How can a small protein grip a surface where greasy side chains lie right beside charged ones? This site on the bacterial flagellar protein FliS mixes leucines, isoleucines and aromatic rings with aspartates, glutamates and lysines, and a binder must compete with water for all of them. Every structure and outcome described here is computed, and none is measured.

Target sequence: MSFNPYLKMQVETASPVEHVILLYEKVIVLLKEVDDCISKSDVQGKINAIVKAERIIRVLNDSLDMENGGDIAKNLRDLYEFILHSLVIINAKNDQKLLSDVIYILETLKEGWEGIKNKV

The starting design is a three-helix minibinder of 77 residues: MSAEEEDRRRLRRALRAPERSDEVYERLERILREKVRRGEITEEEAREMLEEARIMLGHMKKLAESPRLRERAEENR

Predicted starting complex, target first:
């Protein structure tokens, strides 16, 4: 049984941390698709991937336990909201440098969740 | 204030939390100690949650040390 003060969601088949990691993996794949779509001028593919990524980030943001997660939950919320606003800019300006920064944030945070999951 | 300015402030605030990690850790420890006292969690659960926090703060520190992110948080003032 995994107890995580930063998450309030209940999952049926995976621990809360494992579920978060799966969401991060999906978002990262989607954002790499956005980067590819920008490079090949696939506007519809870009928009579709951004919409899906935004939806997942909002789920992560809504799952934060702000009452019990303290400063870490607040820090995660600041990062998720930065990402959400960045997706608007990436869509409008095809800002691949900002996109790479967003991906780096998500990959680094995912390593944190993986460290938590692999702690025994 | 522009949307870009607000985003830089969010990022800067997020990158600052690891710089104040002693305060962050102490506040979490106080919260968890009170939950143990109230019987909401065990002492073992509190220790586990503190270790998880230490792991995540370490990775947030990695973000704060990134030249790319520091540049984004400070440039275009």
């Amino acid at each position: 049984m995994s107890f995580n003060p930063y998450l309030k969601m209940q999952v049926e088949t995976a621990s809360p941390v494992e579920h978060v990691i799966l969401l991060y993996e999906k978002v990262i794949v989607l954002l790499k698709e956005v980067d590819d779509c920008i490079s090949k001028s696939d506007v519809q593919g870009k928009i579709n991937a951004i919409v899906k990524a935004e939806r997942i980030i909002r789920v992560l943001n809504d799952s934060l336990d702000m009452e019990n997660g303290g400063d870490i939950a607040k820090n995660l919320r600041d990062l998720y909201e930065f990402i959400l606003h960045s997706l608007v800019i990436i869509n409008a300006k095809n800002d691949q440098k900002l996109l790479s920064d967003v991906i780096y944030i998500l990959e680094t945070l995912k390593e944190g969740w993986e460290g938590i999951k692999n702690k025994v | 204030m522009s949307a870009e300015e607000e985003d830089r402030r969010r990022l800067r605030r997020a990158l600052r939390a690891p710089e104040r990690s002693d305060e962050v850790y102490e506040r979490l420890e106080r919260i968890l100690r009170e939950k143990v006292r109230r019987g909401e969690i065990t002492e073992e659960e509190a220790r586990e949650m503190l270790e998880e926090a230490r792991i995540m703060l370490g990775h947030m520190k990695k973000l704060a040390e990134s030249p790319r992110l520091r540049e984004r948080a400070e440039e275009n003032r």

Each candidate alters the current lead, the best binder so far, and is compared with it.

## Candidate 1: position 56

In helix 2, p.Met56Ile is predicted to weaken binding. Methionine lies against target Gly112, Trp113 and Ile116. Isoleucine trades Ile116 for target Ile72, while binder Met60 loses target Leu109. A flexible, unbranched chain may fit here better.

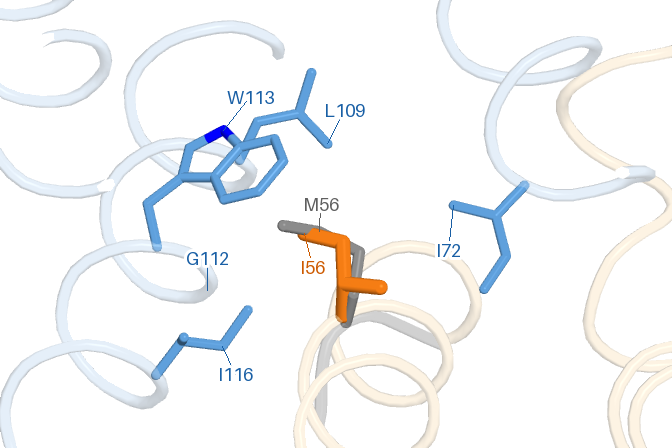
The p.Met56Ile change near target Ile72, Gly112, Trp113 and Ile116, with the old side chain gray, the new one orange and target residues blue. Dashes in these pictures mark polar contacts in a single prediction; the discussion ignores those that don't recur across predictions.

## Candidate 2: position 69

Predicted binding weakens with p.Leu69Phe in helix 3. Both side chains meet target Asp101, Tyr104 and Ile105, but contacts shift elsewhere, with binder Arg72 leaving target Leu98. The larger ring may displace its neighbors.

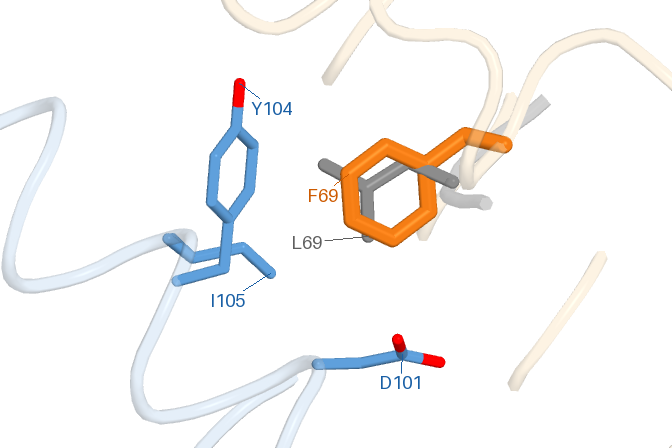
The p.Leu69Phe change beside target Asp101, Tyr104 and Ile105.

## Candidate 3: position 57

The helix 2 change p.Leu57Ala is predicted to weaken binding. Leucine rests on target Ile72, which alanine scarcely reaches, so useful nonpolar contact is probably lost.

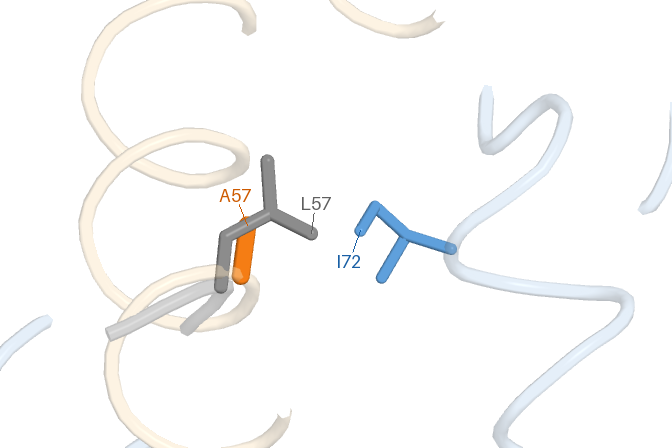
The p.Leu57Ala change beside target Ile72.

## Candidate 4: position 13

In helix 1, p.Arg13Ala is predicted to strengthen binding, and this candidate becomes the current lead. The salt bridge to target Asp78 disappears, but binder Ala3 gains target Ile89, binder Glu6 gains target His85, and binder Asp7 hydrogen-bonds to the backbone of target Ser86. Removing the long arginine may let the helix settle more favorably.

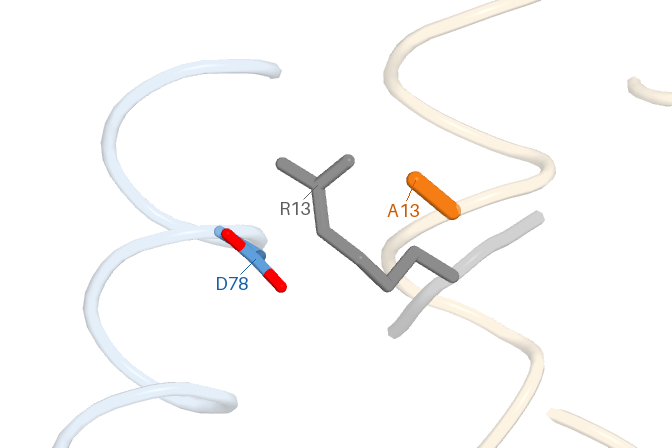
The p.Arg13Ala change beside target Asp78.

## Candidate 5: position 7

With p.Asp7Asn in helix 1, predicted binding is essentially unchanged, so aspartate stays. Asparagine still touches target Phe82, His85 and Ile89 and hydrogen-bonds to Ser86, though bonds to His85 and the Ser86 backbone go. A new bond from binder Arg10 to target His85 may compensate.

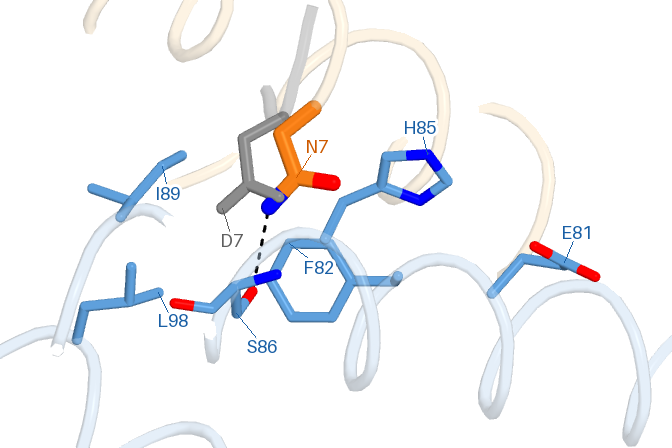
The p.Asp7Asn change among target Phe82, His85, Ser86 and Ile89.

## Candidate 6: position 69

Applied to the lead carrying Ala13, p.Leu69Phe is predicted to weaken binding sharply. The ring again keeps leucine's partners, while helix 1 loses contacts with target Phe82, His85 and Ser86. Extra bulk here may disturb how the whole binder sits.

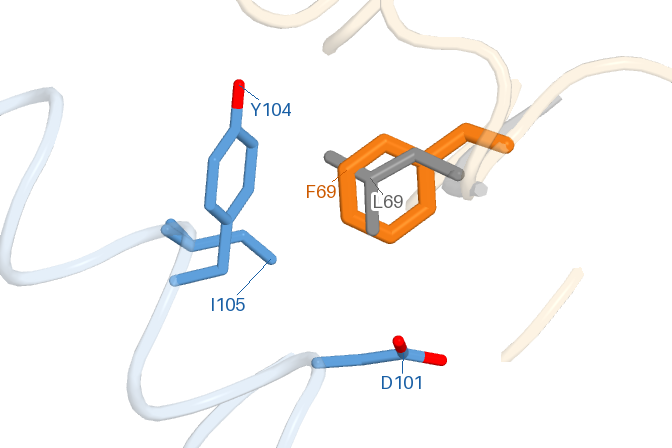
The p.Leu69Phe change with target Asp101, Tyr104 and Ile105.

## Candidate 7: position 57

Binding is predicted to weaken with p.Leu57Arg. The contact with target Ile72 vanishes, and arginine finds no lasting partner. As with alanine, the likely cost is the loss of leucine's nonpolar fit.

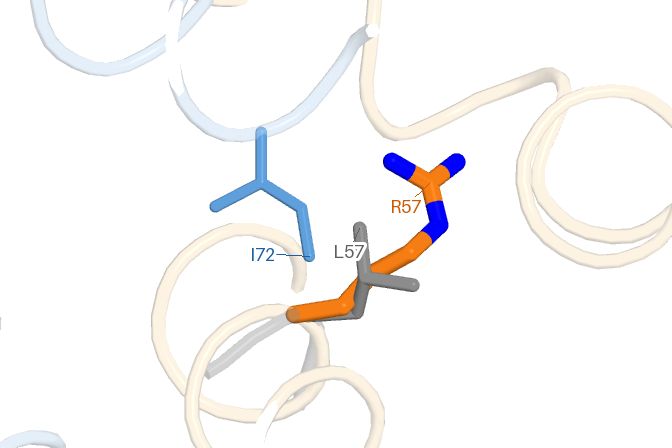
The p.Leu57Arg change near target Ile72.

## Candidate 8: positions 27 and 62

Together, p.Arg27Glu/p.Lys62Glu are predicted to weaken binding. In helix 1, position 27 loses its salt bridge to target Asp71. In helix 2, position 62 still touches target Thr108, but its bridge to target Glu111 becomes a meeting of like charges. Either reversal could be responsible, or both.

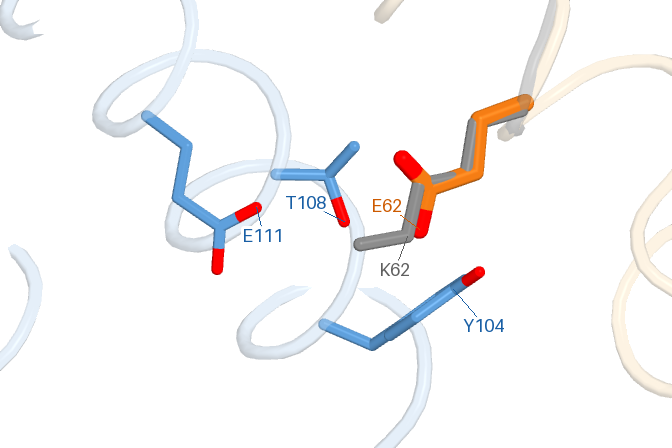
The p.Lys62Glu change near target Tyr104, Thr108 and Glu111.

## Candidate 9: position 4

Near the start of helix 1, p.Glu4Arg is predicted to weaken binding. Glutamate pairs with target Lys93, whereas arginine pairs with target Asp95 and leans on Ile89. One salt bridge apparently cannot stand in for another, perhaps because their geometries differ.

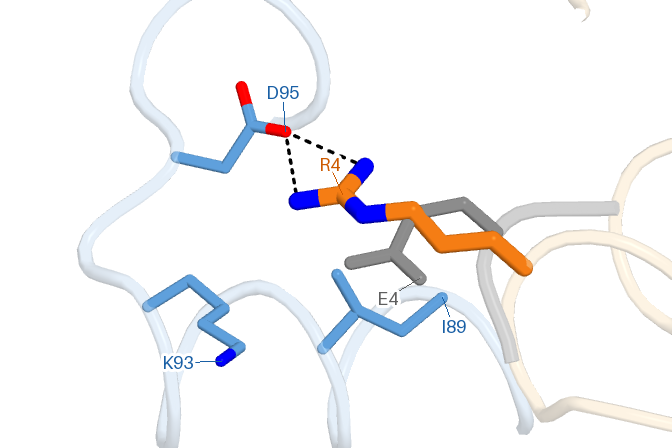
The p.Glu4Arg change among target Ile89, Lys93 and Asp95.

## Candidate 10: position 55

The prediction for p.Ile55Thr in helix 2 is weaker binding. Threonine retains target Gly112, Gly115 and Ile116 and hydrogen-bonds to Lys119, but binder Glu52 loses its salt bridge to that lysine. The new bond probably cannot repay this loss and the smaller nonpolar surface.

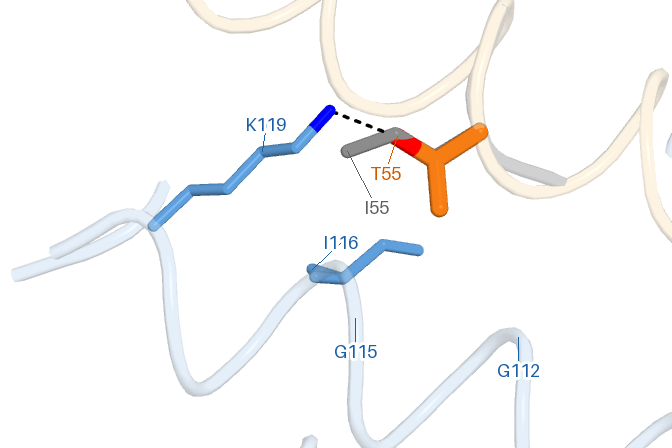
The p.Ile55Thr change beside target Gly112, Gly115, Ile116 and Lys119.

## Candidate 11: position 66

In the loop between helices 2 and 3, p.Ser66Ile is predicted to weaken binding greatly. Either residue touches target Tyr104, so local contacts do not explain the drop. Farther away, the helix 1 contacts that arrived with Ala13 are lost.

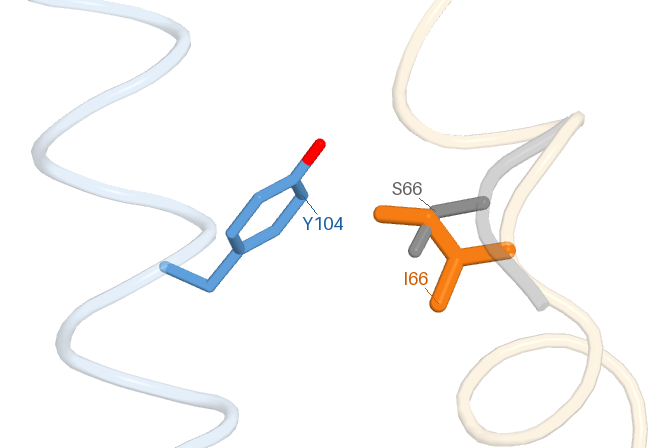
The p.Ser66Ile change beside target Tyr104.

## Candidate 12: positions 52 and 55

The pair p.Glu52Leu/p.Ile55Pro is predicted to weaken binding severely. Position 52 exchanges target Ile116 and the Lys119 salt bridge for target Trp113, while proline only grazes target Gly112 and Gly115. Proline lacks a backbone hydrogen-bond donor and may distort helix 2, though the two effects cannot be separated.

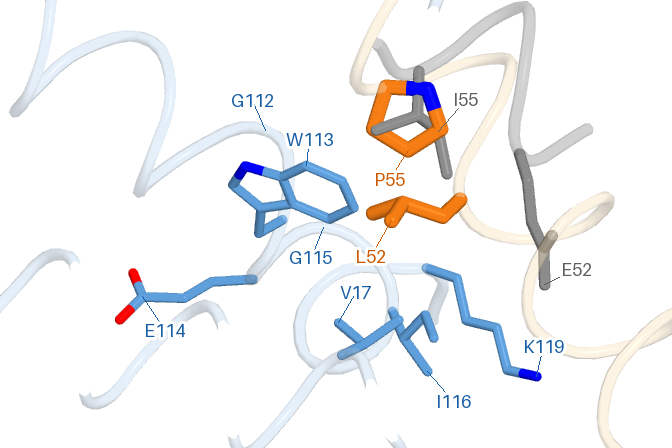
The p.Glu52Leu/p.Ile55Pro changes near target Gly112, Trp113, Gly115, Ile116 and Lys119.

## Candidate 13: position 59

Predicted binding weakens with p.His59Ala in helix 2. Histidine covers target Glu111 and Gly112, while alanine touches target Thr108 instead. Binder Asp7 also loses its hydrogen bonds to target Ser86, so the cost may arise away from the changed position.

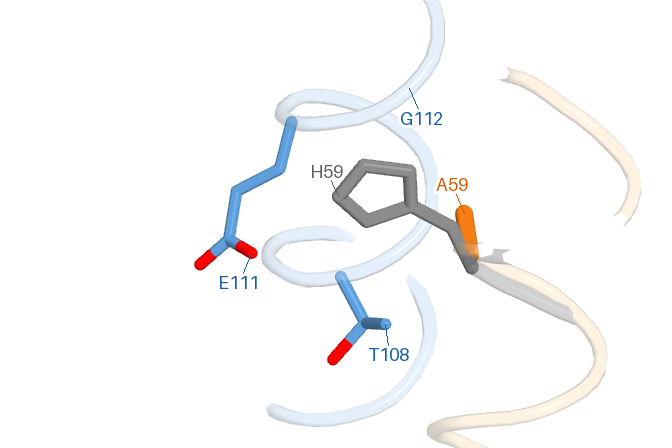
The p.His59Ala change beside target Thr108, Glu111 and Gly112.

## Candidate 14: position 3

The helix 1 change p.Ala3His is predicted to weaken binding. Contact moves from target Ile89 to His85, and binder Ala14 loses a backbone hydrogen bond to target Asn75. A larger residue may nudge the helix out of position.

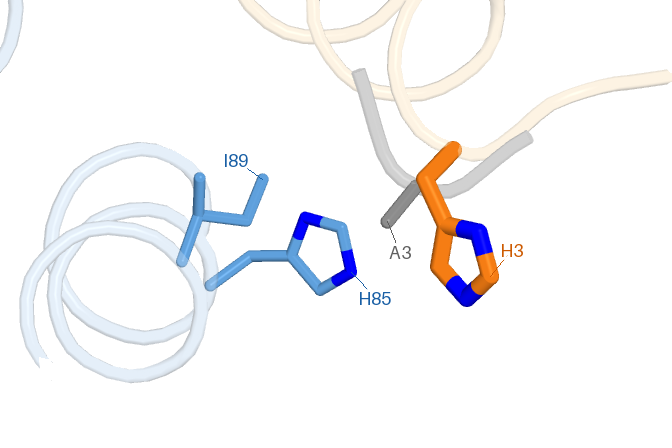
The p.Ala3His change near target His85 and Ile89.

## Candidate 15: position 28

Later in helix 1, p.Leu28Trp is predicted to strengthen binding, and it joins Ala13 in the current lead. Leucine has no stable target partner, but tryptophan reaches Gly69 in a target loop. Glycine leaves its backbone accessible to a flat ring, which may outweigh binder Leu63 losing target Leu79.

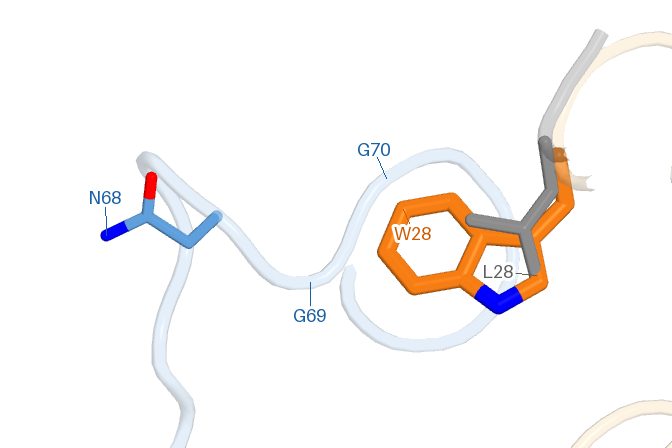
The p.Leu28Trp change beside target Asn68, Gly69 and Gly70.

## Candidate 16: positions 10 and 18

Binding is predicted to strengthen with p.Arg10Leu/p.Pro18Met, and both helix 1 changes carry forward. Leucine keeps arginine's contacts with target Phe82 and His85, while methionine retains target Asn75 and adds Leu79. Better nonpolar coverage or a more regular helix without proline could contribute, but neither change is tested alone.

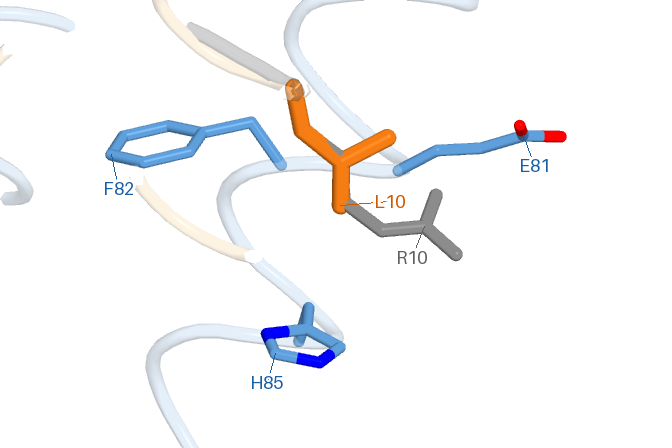
The p.Arg10Leu change near target Glu81, Phe82 and His85.

## Candidate 17: positions 3 and 57

The combination p.Ala3Val/p.Leu57Tyr is predicted to weaken binding. Valine keeps target Ile89, and tyrosine keeps target Ile72 while adding a hydrogen bond to its backbone. These contacts neither explain the decline nor show which change causes it.

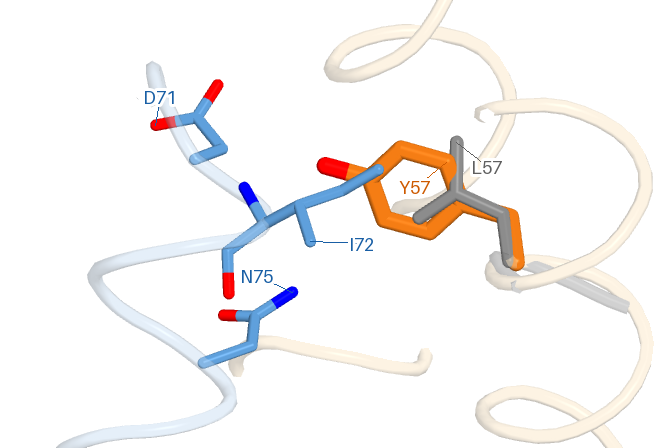
The p.Leu57Tyr change near target Asp71, Ile72 and Asn75.

## Candidate 18: position 63

In helix 2, p.Leu63Asn is predicted to weaken binding substantially. Leucine spans target Tyr104, Ile105, Thr108 and Leu109. Asparagine keeps only Thr108, with a hydrogen bond, and binder Trp28 loses target Gly69. A polar amide seems poorly suited to this largely hydrophobic patch.

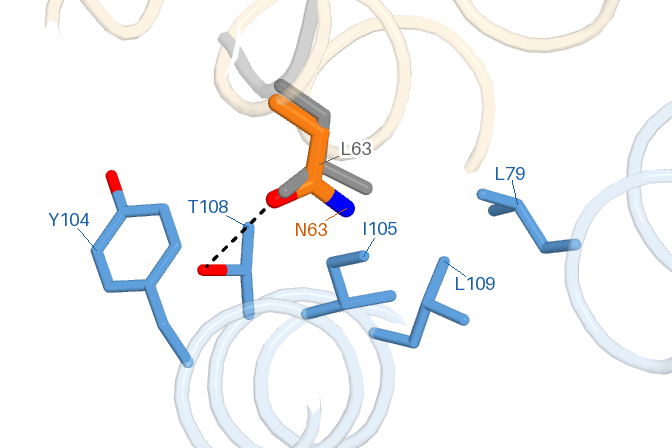
The p.Leu63Asn change among target Tyr104, Ile105, Thr108 and Leu109.

## Candidate 19: position 59

On the updated lead, p.His59Ala leaves predicted binding about level, and histidine stays. Alanine again swaps target Glu111 and Gly112 for Thr108. This time binder Asp7 keeps its bonds, the backbone of binder Ala53 bonds to target Tyr6, and binder Lys62 regains target Thr108. The cost of a change appears to depend on the surrounding design.

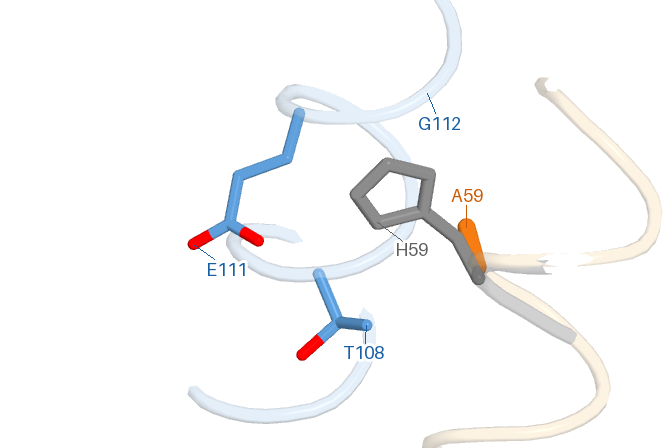
The p.His59Ala change with target Thr108, Glu111 and Gly112.

## The resulting design

The best design is candidate 16, carrying p.Arg10Leu/p.Arg13Ala/p.Pro18Met/p.Leu28Trp. Together these changes are predicted to strengthen binding greatly over the start, and the interface is modelled with confidence.

Final sequence: MSAEEEDRRLLRAALRAMERSDEVYERWERILREKVRRGEITEEEAREMLEEARIMLGHMKKLAESPRLRERAEENR

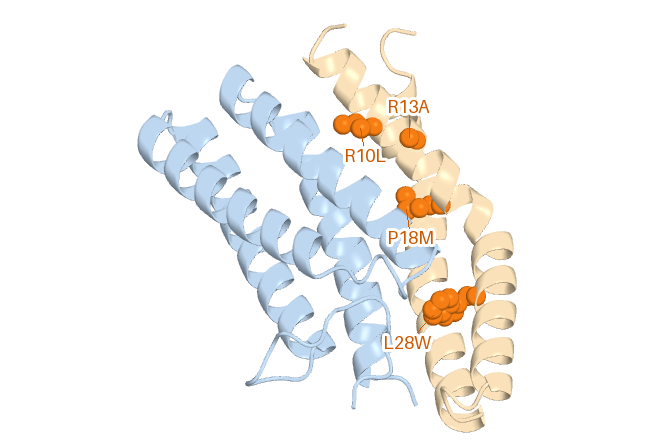
The final complex, with the target pale blue, the binder pale orange and side chains that differ from the start as orange spheres.

## What FliS wants from a binder

The predictions favor a nonpolar face on binder helix 2: Ile55 and Met56 against target Gly112 and Ile116, Leu57 on target Ile72, and Leu63 on the patch around target Ile105. Beside these, they prefer serine at binder position 66 and leucine at 69, both touching target Tyr104.

On helix 1, they favor small alanines at 3 and 13, a broad ring at 28 over target Gly69, and, as a pair, nonpolar Leu10 and Met18 facing target Phe82 and Leu79. Position 7 accepts aspartate or asparagine, and the need for histidine at 59 in helix 2 varies with context. The favored charges are complementary: binder Glu4 and Glu52 meet target Lys93 and Lys119, while binder Arg27 and Lys62 meet target Asp71 and Glu111, although only Glu4 is tested alone.

The predictions discourage charge reversal at binder position 4 or at 27 and 62 together, polar replacements at 55, 57 or 63, shortening Leu57, branching at 56, extra bulk at 3, 66 or 69, and probably proline within helix 2.